# A minibinder against Paenibacillus FliT

The target was the flagellar protein FliT from Paenibacillus.

Target sequence: MNREEILEQLQSKYSEIVKCNQITLYYELEKEIDSCYEVLQSSSQDAYSEKELNLLQEVASLHQTIVGMMEVKKQQMTKLNQLAKDNYARTAVTESYFFDKQS

Starting binder: SPPSRRRRLSAAEIDAEIERLSRHAPPPRPIASIIQQALERSEGLSPERLAELRELYRRHAAAQ

Computed backbone of the complex, before any changes:
Amino acid sequence: MNREEILEQLQSKYSEIVKCNQITLYYELEKEIDSCYEVLQSSSQDAYSEKELNLLQEVASLHQTIVGMMEVKKQQMTKLNQLAKDNYARTAVTESYFFDKQS
Amino acid sequence: SPPSRRRRLSAAEIDAEIERLSRHAPPPRPIASIIQQALERSEGLSPERLAELRELYRRHAAAQ
């Protein structure tokens, strides 16, 4: 598989993850993505063609988008966890915890 | 999502997922290395293309 084809596969996989807006798809494709990068790092010494450069720039941009999706998801889960800690359900757990520690 | 049984959704499960997401970010280093390859192997790039690739390199190399 040549360098152009590897870059096309990366671009396609990343585009699918972004289009579906599902970070779990990244984890499902992760091994295939890792394999693409491994082959790409040991690929031909030839100069990159214009198409290969365009694909590389698209892959790099999509990768940054995916990192942003992960950060947004992490912030959403952190916010939900903080709301749970601030509500009466967390207050009840805290009271039970404090009671058990009175020795 | 189809829960197979009633279970307590805990803050610990949320914390574990946050930690997994924090550790499992896509690795920026492989992309930076590949951008560096392209810069080293390609000559006669337009000033605009060269600037774009160098900026992408900086972003991905710094995102460690």
């Amino acid at each position: 598989m040549n360098r152009e084809e590897i870059l096309e596969q990366l671009q396609s996989k990343y585009s699918e993850i972004v289009k579906c807006n599902q970070i779990t798809l990244y984890y499902e494709l992760e091994k295939e993505i890792d394999s693409c990068y491994e082959v790409l790092q040991s690929s031909s010494q030839d100069a990159y063609s214009e198409k290969e450069l365009n694909l590389l720039q698209e892959v790099a941009s999509l990768h940054q988008t995916i990192v942003g999706m992960m950060e947004v998801k992490k912030q959403q889960m952190t916010k939900l966890n903080q709301l749970a800690k601030d509500n009466y359900a967390r207050t009840a757990v805290t009271e039970s915890y404090f009671f058990d520690k009175q020795s | 999502s189809p829960p197979s049984r009633r279970r307590r959704l805990s803050a610990a499960e949320i914390d574990a997922e946050i930690e997994r997401l924090s550790r499992h970010a896509p690795p920026p280093r492989p992309i930076a290395s590949i951008i560096q390859q392209a810069l080293e192997r390609s000559e006669g790039l337009s000033p605009e293309r060269l600037a774009e690739l160098r900026e992408l390199y900086r972003r991905h190399a710094a995102a460690q």

Every structure and every change in binding described here was computed, not measured.

## The binder's first and third helices

The first variant was Leu21Tyr/Pro28Ser. Leu21, in helix 1, lay against target Tyr27 and Lys73, while Pro28 grazed target His63. My read of the prediction was a probable gain in affinity, and this became the working design. Tyr21 added target Ile23 and a backbone hydrogen bond to Tyr27, while Ser28 made no lasting contact. Broader coverage may have helped, though either mutation could have been responsible.

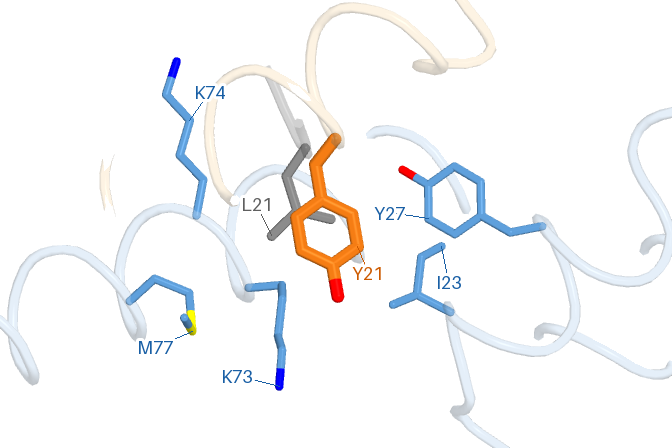
Leu21Tyr near target Ile23, Tyr27 and Lys73, with the old side chain gray, the new one orange and target residues blue. Dashes in these pictures mark polar contacts in a single prediction; the text goes by what most predictions agree on, which may be fewer bonds.

Leu53Lys/Arg59Glu changed helix 3 residues resting on target Gln57 and Gln64, respectively. Per the model, the pair probably lowered affinity sharply. Lys53 hydrogen-bonded to target Asn54, Glu59 lost its partner, and the binder's Arg49 gave up contacts. The new polar bond apparently could not replace that packing.

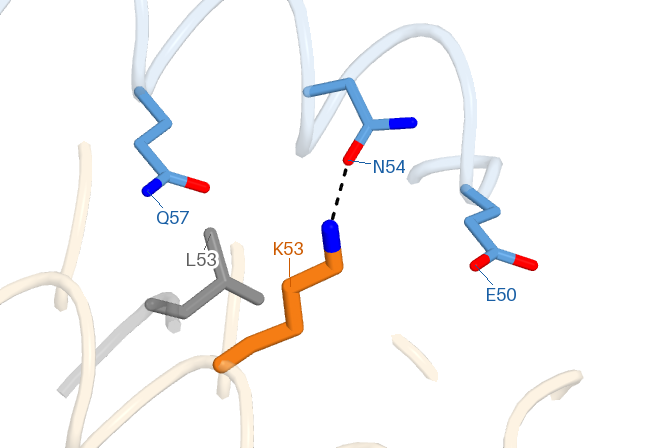
Leu53Lys near target Glu50, Asn54 and Gln57, with the old binder overlaid on the new pose.

## The middle helix and its neighbors

In Ser22Leu/Ile31Leu/Leu56Gln, Ser22 had brushed target Lys74, Ile31 had sat against target Tyr37, Ala60 and His63, and Leu56 against target Gln57 and Ala60. Predicted binding got worse. Leu22 packed on Lys74 and Gln56 hydrogen-bonded to Gln57, but positions 31 and 56 both let go of Ala60, suggesting a poorer fit around that small side chain.

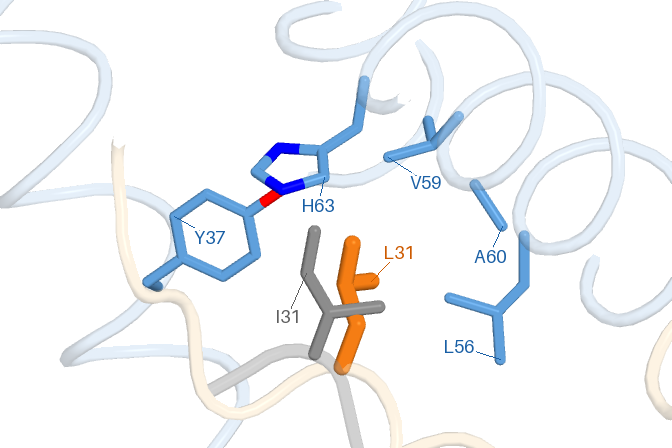
Ile31Leu among target Tyr37, Ala60 and His63.

Ile34Phe/Ser42Leu altered an isoleucine nestled among target Tyr37, Leu40, Gln41 and Leu56, and a loop serine skimming target Ala47, Tyr48 and Leu53. The mutations badly compromised predicted affinity. No reliable pose emerged, so crowding by the larger side chains is only a guess.

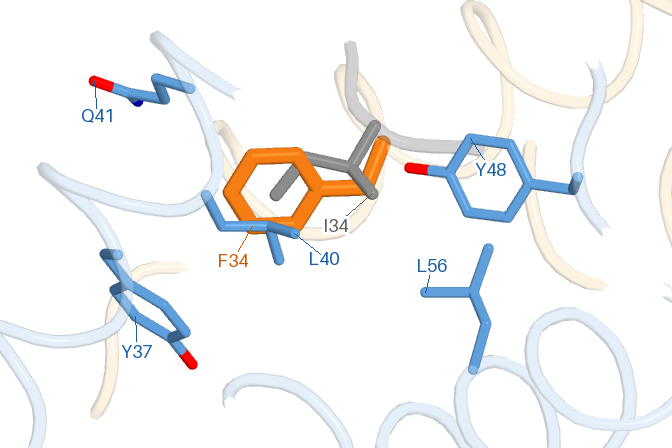
Ile34Phe with target Tyr37, Leu40, Gln41 and Leu56.

Leu45Tyr/Leu53Asn replaced a loop leucine that just reached target Leu53 and the helix 3 leucine on target Gln57. The prediction placed it far below the working design. Tyr45 packed on target Leu53 and bonded to the Tyr48 backbone, but Asn53 hardly reached the target. A short polar residue may cover this patch poorly.

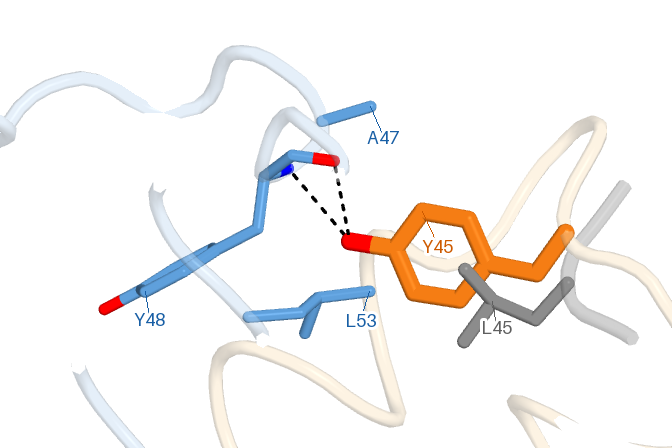
Leu45Tyr near target Ala47, Tyr48 and Leu53, with the old binder overlaid on the new pose.

Leu53Tyr/Leu56Phe/Arg59His put three rings along helix 3, where the old residues met target Gln57, Ala60 and Gln64. The computed verdict was likely a much poorer binder. The model could not place it confidently, leaving combined bulk an unconfirmed explanation.

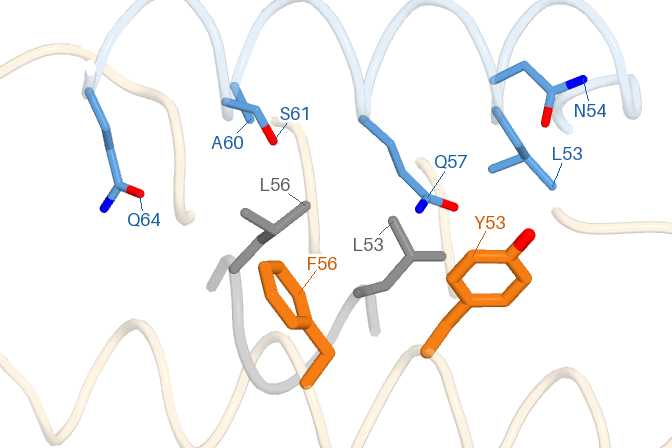
Leu53Tyr/Leu56Phe near target Gln57, Ala60 and Gln64, with the variant overlaid on the earlier design's pose.

## Around the target's Tyr27 and Lys74

Next came Arg7Ser/Tyr21Leu/Glu52Arg. Arg7 had no steady partner, Tyr21 touched target Ile23, Tyr27 and Lys73, and Glu52 hydrogen-bonded to target Gln57. I read the prediction as a probable gain, and all three were carried forward. Ser7 met target Phe99, Leu21 lay along Lys73 and Lys74, and Arg52 packed on Gln57. The credit cannot be divided, but tyrosine at 21 was evidently dispensable.

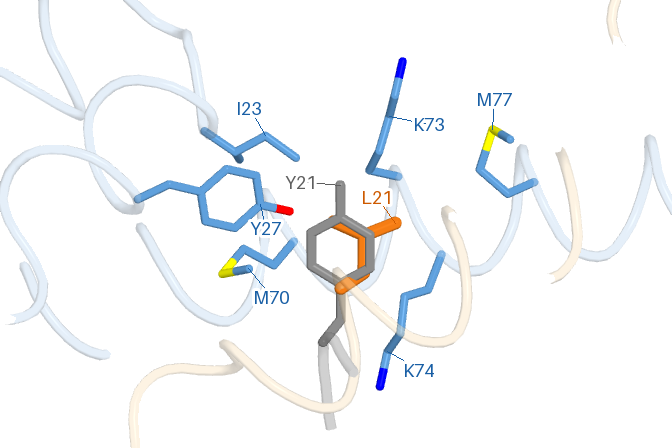
Tyr21Leu near target Tyr27, Lys73 and Lys74.

His24Lys/Leu53Phe changed a histidine that leaned on target Tyr27 and hydrogen-bonded to Glu30, plus the leucine on target Gln57. According to the model, affinity probably did not change, and the variant was not adopted. Lys24 kept Tyr27 and formed a salt bridge with Glu30, while Phe53 spread over target Leu53, Leu56 and Gln57. The extra contacts brought no apparent net benefit.

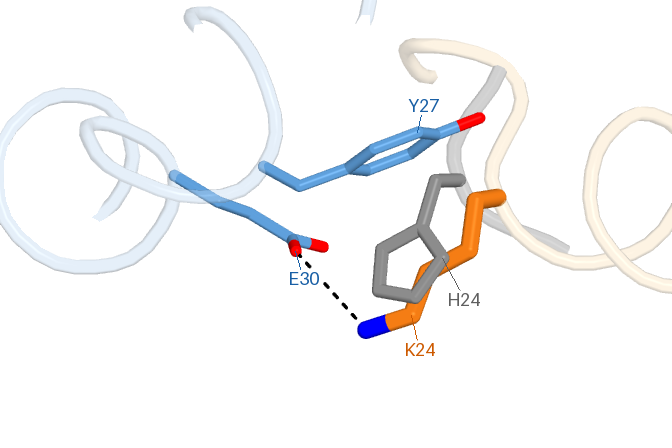
His24Lys beside target Tyr27 and Glu30.

Ser22Asp/Gln36Leu involved a serine at the edge of target Lys74 and a helix 2 glutamine with no stable contact. Here predicted binding got better, giving a new working design. Asp22 formed a salt bridge with Lys74, while Leu36 stayed off the target. Charge pairing is the likelier cause, although leucine might also have steadied the helix.

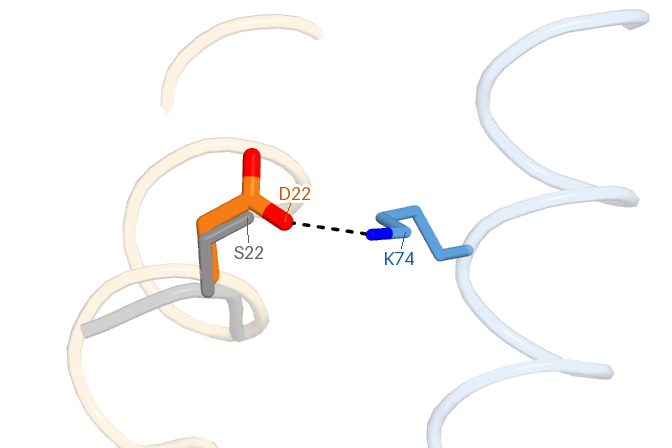
Ser22Asp beside target Lys74.

His24Trp/Ala25Ile replaced the histidine on target Tyr27 and Glu30 and a loop alanine grazing target Met70. The pair left predicted affinity about where it was and was set aside. Ile25 reached target Val67, Met70 and Glu71, but Trp24 held only Tyr27. Added packing may have offset the lost hydrogen bond.

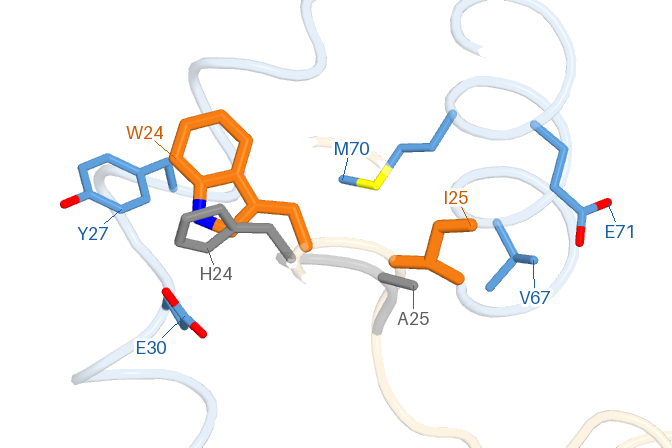
His24Trp/Ala25Ile near target Tyr27, Glu30, Val67, Met70 and Glu71.

## The face toward the target's Tyr37 and Tyr48

In Ala11Met/Ile35Val/Ala38Glu, Ala11 had skimmed target Asn81 and Ala84, Ile35 had packed on target Leu56, and Ala38 on target Tyr48. The model put the variant far below the working design. Met11 reached Ala84 and Glu38 bonded to the Tyr48 backbone, but the shorter Val35 scarcely met Leu56, which the binder's Ile34 also lost. Loosening this hydrophobic cluster may have outweighed the additions.

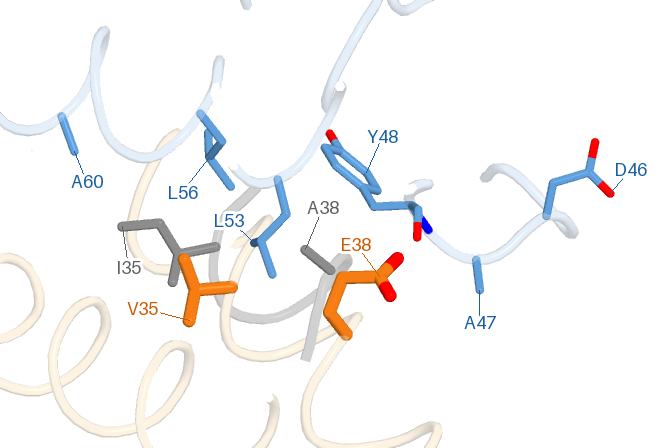
Ala38Glu/Ile35Val near target Ala47, Tyr48 and Leu56.

Arg20Phe/Pro30His/Ile31Met changed the arginine on target Tyr27, the proline on target Tyr37, and the isoleucine against target Tyr37, Ala60 and His63. The prediction pointed to a poorer binder. All three kept their partners, with His30 adding target Gln41 and Met31 adding Val59. However, hydrogen bonds from the binder's Asp15 and Pro27 disappeared, perhaps because the binder sat differently.

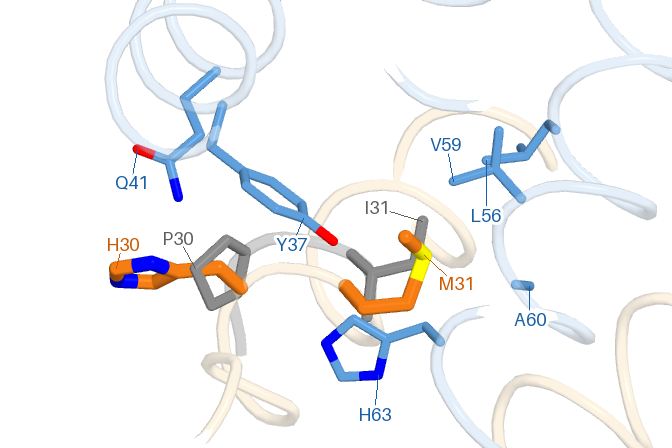
Ile31Met/Pro30His near target Tyr37, Gln41, Val59, Ala60 and His63.

His24Phe/Ser28Leu swapped the histidine on target Tyr27 and Glu30 and a serine just touching target His63. My reading of the model was a probable loss in affinity. Phe24 packed on target Tyr26 and Tyr27 but left Glu30, and the binder's Pro26 lost target Tyr26 and Met70. Leu28 found no partner, so perhaps nothing compensated.

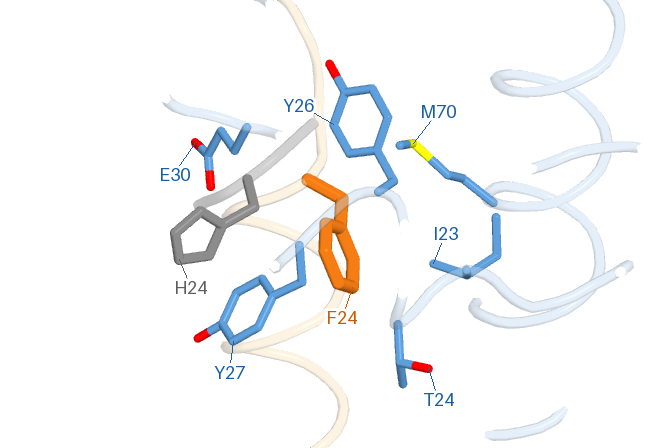
His24Phe near target Tyr26, Tyr27 and Glu30.

## Across the three helices

In Ile14Leu/Arg20Met/Arg49Gly, Ile14 had touched target Met77, Leu80 and Asn81, and Arg20 target Tyr27. Arg49 had a salt bridge to target Glu50, hydrogen bonds to Asn54 and Gln57, and packing on target Leu53. Per the model, affinity probably fell steeply. Leu14 and Met20 kept the same partners, while Gly49 kept none. Losing that network is the leading suspect, and glycine also tends to weaken helices.

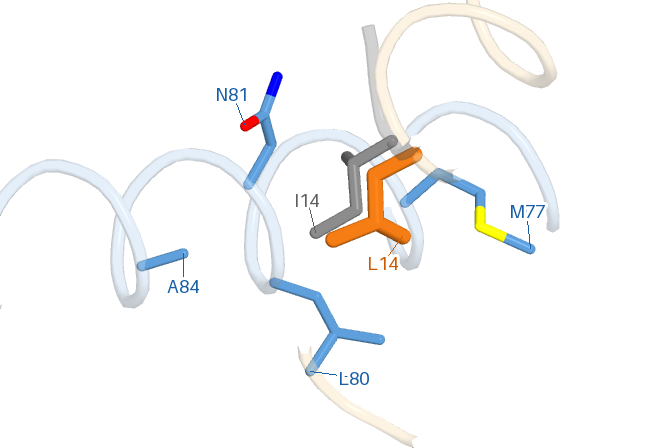
Ile14Leu near target Met77, Leu80 and Asn81.

His24Arg/Pro30Trp/Arg52Thr changed the histidine on target Tyr27 and Glu30, the proline on target Tyr37, and an arginine that by now bonded to target Ser61 while lying on Gln57. Computed binding got worse. Arg24 made a salt bridge with Glu30 and Trp30 added target Glu38 and Gln41. But Thr52 missed Ser61 and the binder's Pro27 lost its bond to target His63, which may have cost more.

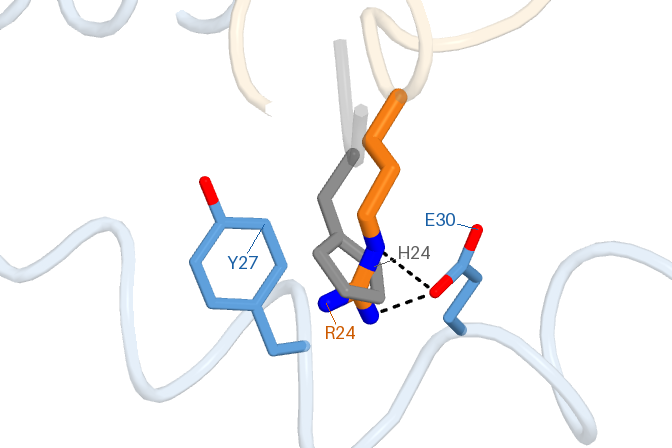
His24Arg beside target Tyr27 and Glu30.

Pro27Ala/Ile31Lys altered the loop proline whose backbone bonded to target His63 and the isoleucine against target Tyr37, Ala60 and His63. The mutations severely compromised predicted affinity, and no trustworthy pose was found. A charge in a largely nonpolar site or a floppier loop could each be responsible.

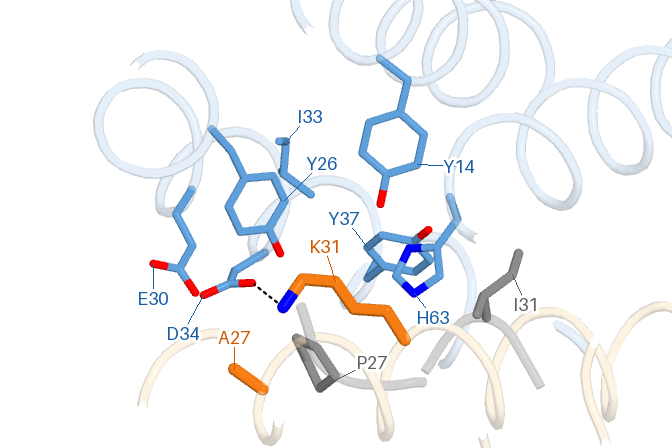
Ile31Lys/Pro27Ala with target Tyr26, Glu30, Tyr37 and His63.

Ile14Leu/Leu53Tyr revisited the isoleucine on target Met77, Leu80 and Asn81 and the leucine on target Gln57. The prediction placed it below the working design. Leu14 kept its partners, and Tyr53 added packing and hydrogen bonds to the target backbone. Yet the binder's Arg49, Arg52 and Arg59 each lost a hydrogen bond, so tyrosine may have disturbed its neighbors.

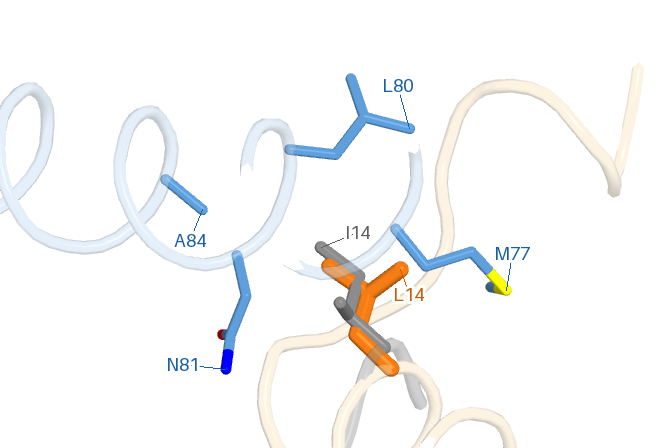
Ile14Leu beside target Met77, Leu80, Asn81 and Ala84.

## What FliT wants from a binder

The best design carried Arg7Ser/Ser22Asp/Pro28Ser/Gln36Leu/Glu52Arg. It was predicted to bind far better than the start, with a confidently modelled interface.

Final binder: SPPSRRSRLSAAEIDAEIERLDRHAPPSRPIASIILQALERSEGLSPERLARLRELYRRHAAAQ

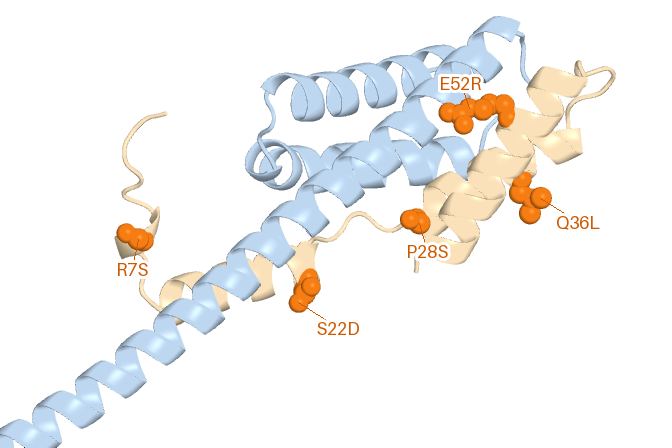
The final complex, with the target pale blue, the binder pale orange and side chains that differ from the start as orange spheres.

Because mutations always came in groups, each preference is an inference. Along helix 1, the predictions favor aliphatic residues at 14, 18 and 21 against the target stretch from Met70 to Asn81, an acidic residue at 22 facing target Lys74, and histidine at 24 between target Tyr27 and Glu30. Prolines at 26, 27 and 30 suit the surface around target His63 and Tyr37.

In helix 2, they favor isoleucines at 31, 34 and 35 against target Tyr37, Leu40, Leu56 and Ala60, with a small Ala38 beside target Tyr48. In helix 3, they favor leucines at 53 and 56, flanked by arginines at 49, 52 and 59 that reach target Glu50, Gln57, Ser61 and Gln64.

The predictions argue against reshaping or charging the central isoleucines, removing Arg49, or placing polar residues at 53, where phenylalanine seemed tolerable. Larger side chains often added contacts without improving predicted binding, so it is worth checking what their neighbors lose.